# A minibinder for a bacterial pyridoxamine 5'-phosphate oxidase family protein

The target was a bacterial pyridoxamine 5'-phosphate oxidase family protein.

Target sequence: MLRRVRPLSIAIFAVMGMLGVANSDVTPRDAGALANATYLYIATVRKDGDQSKAAPVWFIAGDKQVFIDTNSDSWKAKRIRRGSPVLVWIGSQTGPAFIGQAEIVQDTAQQDMMIKEIPNKYFLAKIGFFGPTRAKFDSGKIVTIRITPARDLPDGFQSQPGTPAPSLEPGTARPLQ

Starting binder sequence: SKDDKKEKKLTANDELDLDDLKQYLSVLLQDMADIYFAILKEGSEELKKEFIEKFKEFIKVSKQAIKQAEEDAAA

Co-folded model of the target and the binder:
């Protein structure tokens, strides 16, 4: 019998999500899923408005936002610099989905948080593979992206590359720079 | 080369970039590591050995796939 071995992530997320604050950026539906998930699947919006193909990423969940790292020259990073929102599936491409605003974070304190926390979550990073390092940030090879959930998508929302992406809700849509 | 112009338009077959492939590799390897830890808790020594050999082979094949994708993107 296989068991999940991420009790710390579950405890932190459950405590914050159960308080049900009115302005939480992470909704109650998504709070439980994020606490249990190892990965996100993320799509961006192409210049023509269509969804990109979703791909998995490692992530760290905070109580209001989620954080990922990606290569600076990736299409994810390029599209986010142009103001693309992100589509996020939690855990699997059939998991709970939301659309969010994304921004590249250049602050060294946030980078240090990723360097510390990713190895705590992902064994491969602890042994030196795929994790963020100070050298990768300083050389500009990777960036941290902060994703702020804007709106939950309906249950069963599927990745459909090459079809129009859903929009952010009115009053929350803003180009990211 | 024609890869210089593809940033403006991607098809579904061409939408994965090198970062996406690396992230897929990281996920597959991390999942295999999680299975490995579960096997160590509940499995036999023979099962542990079989997993380690498949894990090594998977890493080798996955690195070759990333190298191929880098060559294709470099044009």
């Amino acid at each position: 019998m296989l068991r999940r071995v991420r009790p710390l992530s579950i405890a932190i997320f459950a405590v914050m999500g159960m308080l049900g604050v009115a302005n939480s950026d992470v909704t109650p539906r998504d709070a439980g899923a994020l606490a249990n998930a190892t990965y996100l699947y993320i799509a961006t919006v192409r210049k023509d408005g269509d969804q990109s193909k979703a791909a998995p990423v490692w992530f760290i969940a905070g109580d209001k936002q989620v954080f990922i790292d990606t290569n600076s020259d990736s299409w994810k990073a390029k599209r986010i610099r142009r103001g693309s929102p992100v589509l996020v599936w939690i855990g699997s491409q059939t998991g709970p989905a939301f659309i969010g605003q994304a921004e590249i974070v250049q602050d060294t304190a946030q980078q240090d948080m990723m360097i510390k926390e990713i190895p705590n979550k992902y064994f491969l990073a602890k042994i030196g593979f795929f994790g963020p390092t100070r050298a990768k940030f300083d050389s500009g090879k990777i960036v941290t992206i902060r994703i702020t959930p804007a709106r939950d998508l309906p249950d069963g929302f599927q990745s459909q590359p090459g079809t129009p992406a859903p929009s952010l809700e009115p009053g929350t849509a803003r180009p990211l720079q | 080369s024609k890869d210089d112009k593809k940033e403006k338009k991607l098809t579904a077959n061409d939408e994965l970039d090198l970062d996406d492939l690396k992230q897929y590799l990281s996920v597959l390897l991390q999942d295999m590591a999680d299975i490995y830890f579960a096997i160590l808790k509940e499995g036999s020594e023979e099962l542990k050995k079989e997993f380690i050999e498949k894990f090594k082979e998977f890493i080798k094949v996955s690195k070759q796939a990333i190298k191929q994708a880098e060559e294709d993107a470099a044009a």

Nothing described here was measured; every structure and every effect on binding is a computed prediction.

## The first helix and the loop beside target K53

The first mutant combined E7F and L16I. Binder E7, in the first helix, had no steady contact with the target, while L16, in the following loop, lay against target K53. The mutant was classified as affinity-neutral in the prediction. F7 found no partner, and I16 kept the contact with target K53, suggesting that either aliphatic side chain could rest against the lysine. The starting design remained the parent sequence, the best design so far and the basis for the next mutant.

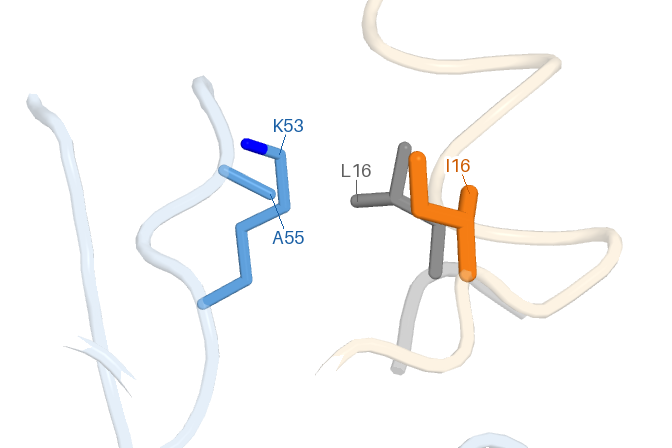
L16I beside target K53 and A55, with the old side chain in gray, the new one in orange and target residues in blue. Here and below, any dashes link polar atoms that lie close in one sampled model; only those that persist from model to model count as bonds in the text.

K8M and L10Y both altered the first helix, where K8 had no lasting partner and L10 rested on target W75. Scoring placed the pair level with the parent sequence in predicted affinity, and it was not kept. M8 only grazed target D48. Y10 covered the same tryptophan as the leucine had, apparently gaining nothing from its aromatic ring.

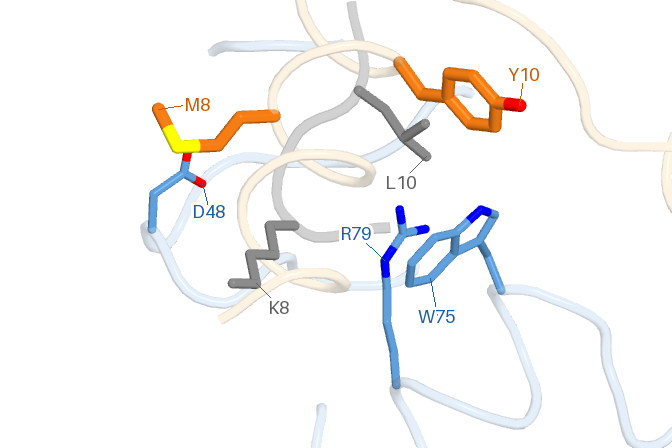
L10Y and K8M with target D48, W75 and R79.

E15Q removed the charge from a loop residue that formed a salt bridge with target R46 and a hydrogen bond to the backbone of target K53. It made predicted binding essentially no different and was set aside. Q15 only brushed target K53, but binder D4 and E7 gained salt bridges to target K47 and R79, respectively, which may have offset the loss.

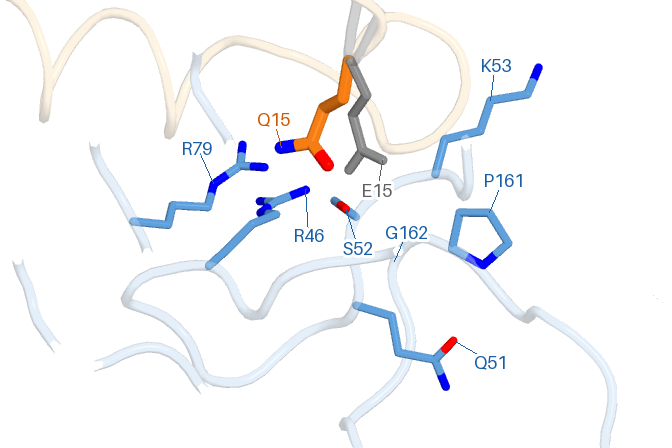
E15Q with nearby target residues, including R46, S52 and K53.

## The second helix and its flanking segments

The next mutant paired T11A with Q23K. T11, in the first helix, had no steady contact; Q23, in the second, lay against target V57 and hydrogen-bonded to the backbone of target D69. Taken together, the mutations appeared to favor binding in the model, and this mutant became the parent sequence. A11 now met target R46, while K23 kept the glutamine's contacts and also reached target T70. The added packing may have helped, although neither mutation was tested alone.

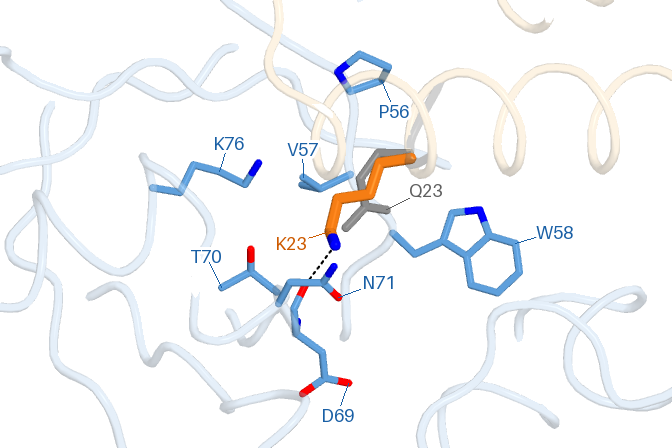
Q23K among target residues including V57, D69 and T70.

G43P changed a glycine in the loop after the second helix that made no steady contact with the target. Versus the parent sequence, the mutant was predicted to bind far better, and it was carried forward. P43 also stayed off the target, though binder D14 gained a salt bridge to target R46. Local contacts did not explain so large a gain. Proline restricts a backbone that glycine leaves flexible, so it may have steadied the binder's fold.

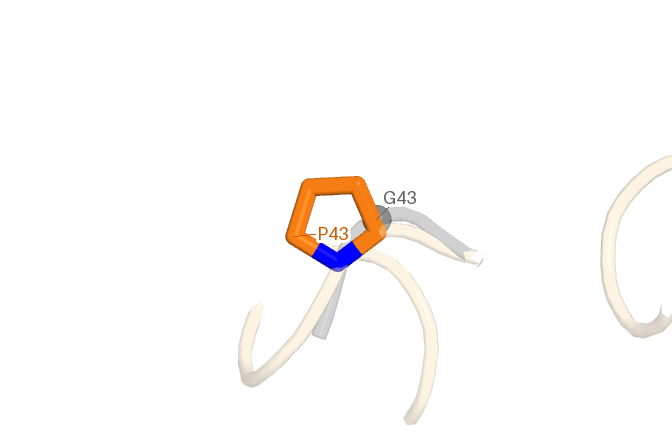
G43P, with no target residue close enough to be drawn.

K6D, L16A and D20Q were introduced together. K6 grazed target W75, L16 lay against target K53 and A55, and D20, early in the second helix, touched target A55 and formed a salt bridge with target K76. Compared with the parent sequence, the mutant was predicted to have reduced affinity, and it was dropped. D6 settled against target W75, but A16 lost the leucine's contacts and Q20 lost the salt bridge. The bridges from binder D3 to target K78 and binder D14 to target R46 also disappeared. Lost packing and lost charge pairing were both plausible causes.

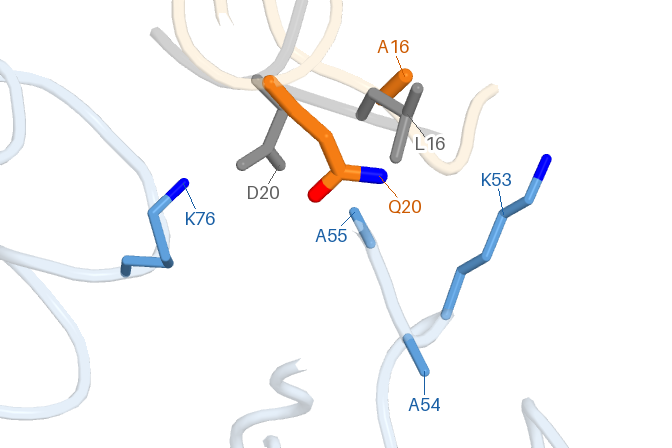
D20Q and L16A with target K53, A54, A55 and K76.

S26Y placed a large aromatic residue in the second helix, where serine sat against target W58 and F130. The prediction classified it as strongly affinity-reducing, and it was not kept. The binder shifted on the target, with Y26 meeting target L124 instead, and binder A11 and D14 lost their contacts with target R46. The rigid ring probably could not fit the space that serine had occupied.

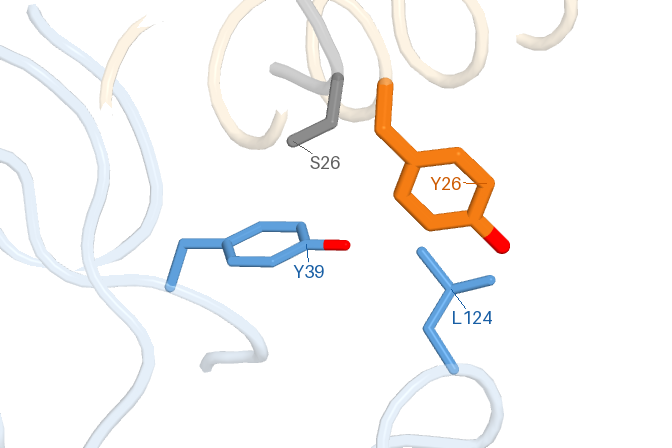
S26Y with target Y39 and L124, the old binder laid onto the new pose.

S26M replaced the same serine, beside target W58 and F130, with methionine. Its computed affinity was level with that of the parent sequence, which stayed unchanged. M26 kept both aromatic partners; nearby, binder V27 gained contact with target V57 and binder K23 lost target T70. The position thus seemed to tolerate a longer side chain if it was flexible.

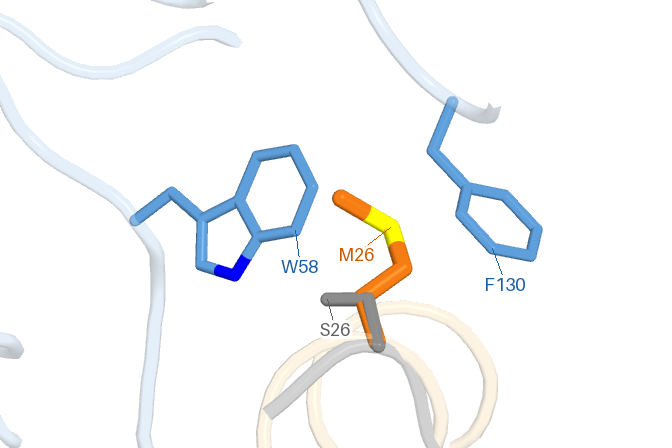
S26M with target W58 and F130.

## The contacts with target W75 and R46

D17N altered the loop just before the second helix, where D17 lay against target W75 and hydrogen-bonded to its backbone. The mutation made predicted binding far weaker and was discarded. The mutant could not be placed reliably on the target, so its contacts were unknown. Because asparagine is nearly the size of aspartate, the result suggested a need for the carboxylate, a strong hydrogen-bond acceptor well suited to this lysine- and arginine-rich part of the target.

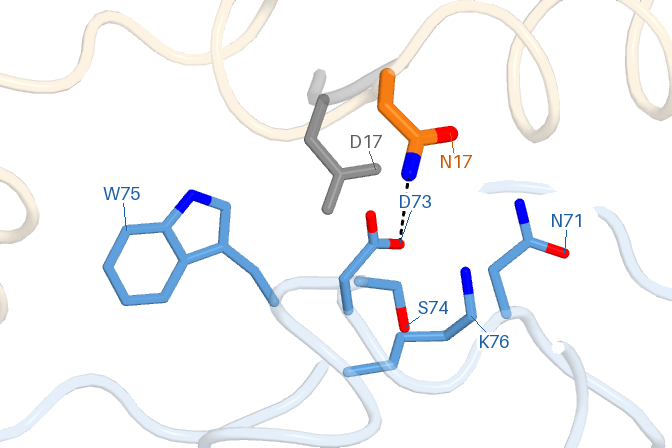
D17N with target residues including S74, W75 and K76.

A11R and D17G changed the alanine that touched target R46 and the aspartate bonded to target W75. Taken as a pair, they appeared to disfavor binding strongly in the model, and neither was retained. R11 formed salt bridges with target D48 and D50 but brought its positive charge close to target R46. G17 lost the hydrogen bond and scarcely reached target W75. Given the D17N result, removing the aspartate may have been enough, although charge repulsion could have contributed.

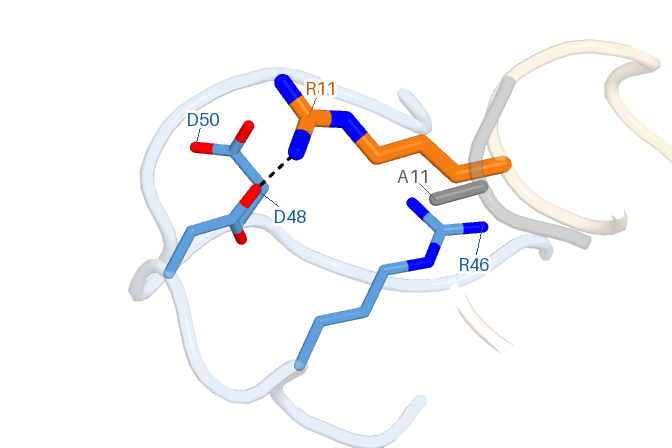
A11R with target R46, D48 and D50.

## The aromatic surface along the second helix

S26M was next combined with A33V. S26 sat against target W58 and F130, and A33, two turns along the helix, just reached target F123. Versus the parent sequence, the mutant was predicted to bind about equally well, and it was not adopted. M26 behaved as before, and V33 made fuller contact with target F123 and L124. Extra hydrophobic contact here apparently offered little net benefit.

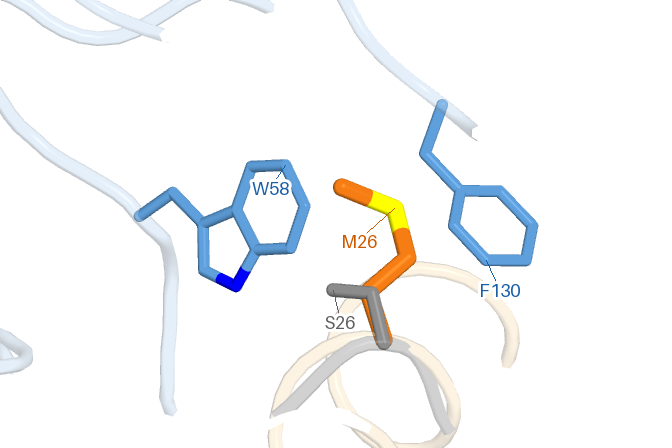
S26M beside target W58 and F130.

Another mutant joined S26M to D3E and K49E. Besides the serine's contacts with target W58 and F130, D3 touched target W75 and paired with target K78, whereas K49, in the third helix, had no steady partner. The combination was predicted to preserve the affinity of the parent sequence and was not carried forward. E3 kept the salt bridge but left the tryptophan, M26 kept its aromatic neighbors, and E49 stayed off the target. The largely conserved contacts were consistent with the outcome.

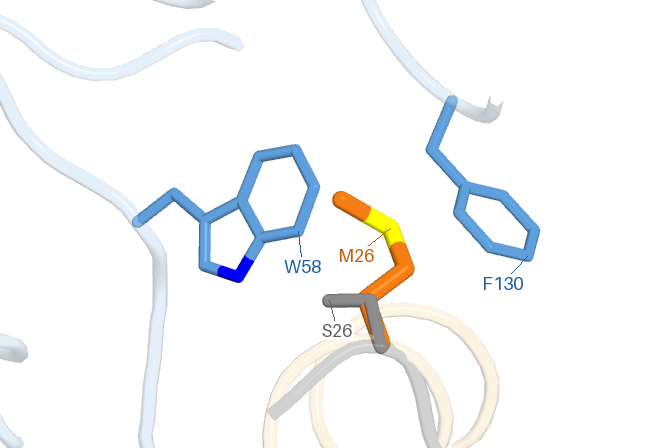
The S26M mutation, shown with target W58 and F130.

V27Y and D31F enlarged two residues of the second helix. V27 rested on target Y39 and P56, with its backbone hydrogen-bonded to that tyrosine, and D31 also touched and hydrogen-bonded to target Y39. The predicted classification was strongly affinity-reducing, and the mutant was dropped. Y27 held on to target Y39 but lost target P56, and F31 made no steady contact. Binder Q30 also lost its packing against target L124, as did binder F37 against target F123. The bulkier pair probably kept this stretch of helix from seating closely, though their effects could not be separated.

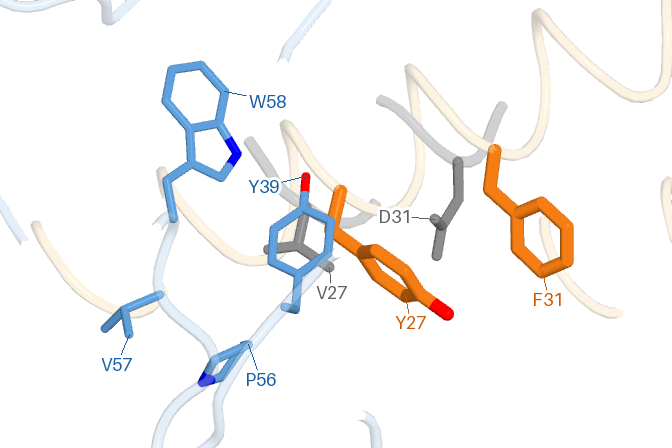
V27Y and D31F with target Y39, P56, V57 and W58.

## The amino-terminal side of the interface

K6R exchanged one basic residue for another at a first-helix position that only skimmed target W75. Scoring put its predicted binding level with that of the parent sequence, which was retained. R6 made the same marginal contact, so the guanidinium group seemed to add nothing.

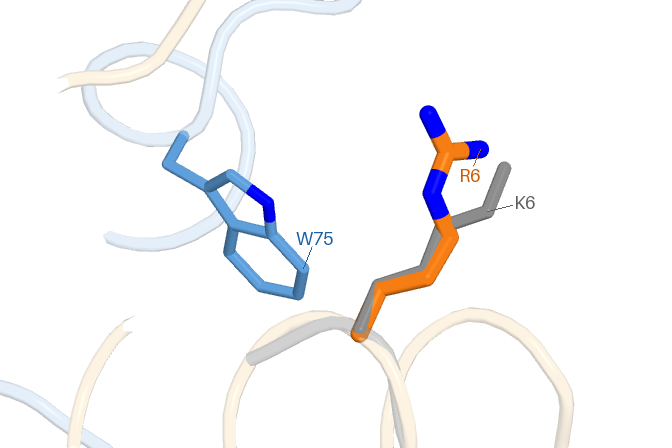
K6R beside target W75.

D17S and Y24Q replaced the aspartate bonded to the backbone of target W75 and a second-helix tyrosine lying on target P56. They made computed binding far weaker and were not kept. No dependable binding orientation emerged. Every mutant lacking D17 had now fared much worse, suggesting that serine also failed to replace the carboxylate; the separate effect of Y24Q remained unknown.

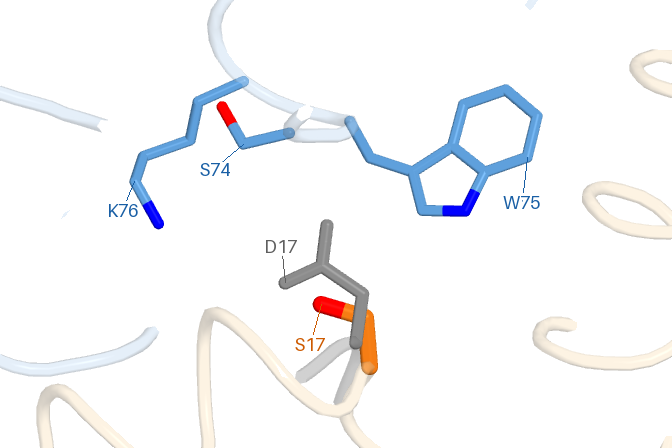
D17S with target S74, W75 and K76.

D3E, K6E and D14N came next. D3 touched target W75 and paired with target K78, K6 grazed target W75, and loop residue D14 formed a salt bridge with target R46 while resting on target P161. Taken together, the mutations appeared to favor binding in the prediction, and the mutant became the parent sequence. E3 kept the aspartate's contacts and added packing against target K78, while E6 lightly touched target W75 and K78. N14 stayed on target P161 and exchanged the salt bridge for a hydrogen bond to target R46. Reversing the charge at position 6 may have suited this basic surface, but no mutant isolated that change.

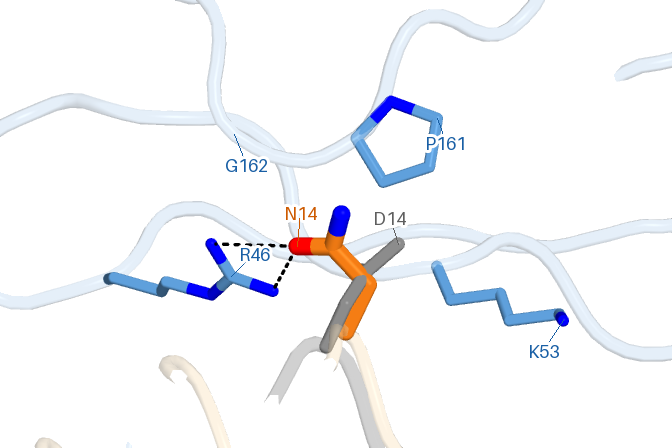
D14N with target R46, K53, P161 and G162.

E3N and L16P altered the glutamate that engaged target W75 and K78 and the leucine that lay on target K53 and A55. Versus the new parent sequence, the mutant was predicted to bind worse, and it was set aside. Neither N3 nor P16 held a steady contact, and binder D4 lost its salt bridge to target K47. Loss of the acid may have loosened the first helix, and proline may have distorted the loop as well as removing the leucine's packing.

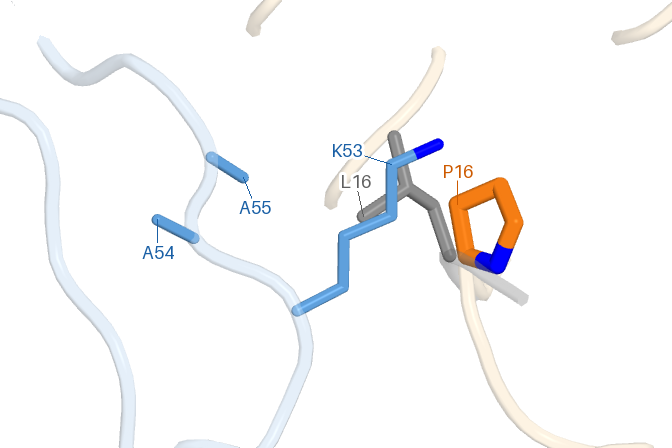
L16P with target K53, A54 and A55.

## The whole interface

The best design carried D3E, K6E, T11A, D14N, Q23K and G43P. It was predicted to bind far better than the starting design, and its interface was modelled with confidence.

Final binder sequence: SKEDKEEKKLAANNELDLDDLKKYLSVLLQDMADIYFAILKEPSEELKKEFIEKFKEFIKVSKQAIKQAEEDAAA

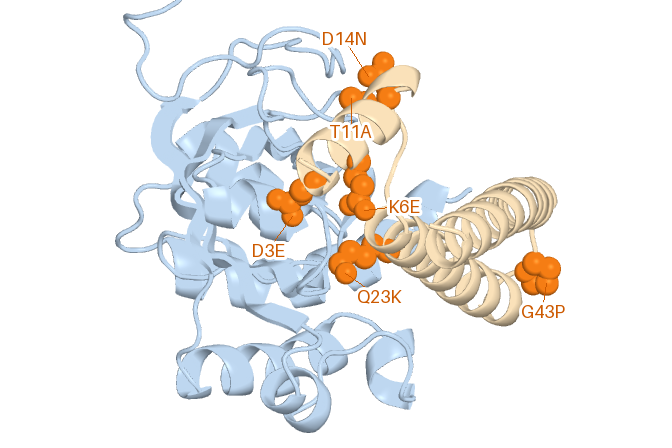
The final complex, with the target in pale blue, the binder in pale orange and side chains that differ from the start as orange spheres.

The predictions favored a binder that met the target's basic surface with acidic side chains. Binder E3 paired with target K78, D4 with target K47, E7 with target R79 and R82, and D19 and D20 with target K76. The clearest preference was for aspartate at binder position 17, against the backbone of target W75. Its neighbor at position 16 appeared to need a sizable aliphatic residue such as leucine or isoleucine, whereas the charge at position 15 was dispensable.

Along the second helix, the predictions favored fit over bulk. Serine or methionine at position 26 suited target W58 and F130, binder Y24, V27 and D31 covered target P56 and Y39, and binder Q30 hydrogen-bonded to the backbone of target F123 and L124. Away from the interface, proline was strongly preferred to glycine at position 43. The changes to avoid, on these predictions, were replacing D17 and placing tyrosine at position 26. Combined mutants also argued against aromatic residues at positions 27 and 31 together, alanine or proline at position 16, and removing the acids at positions 3 and 20.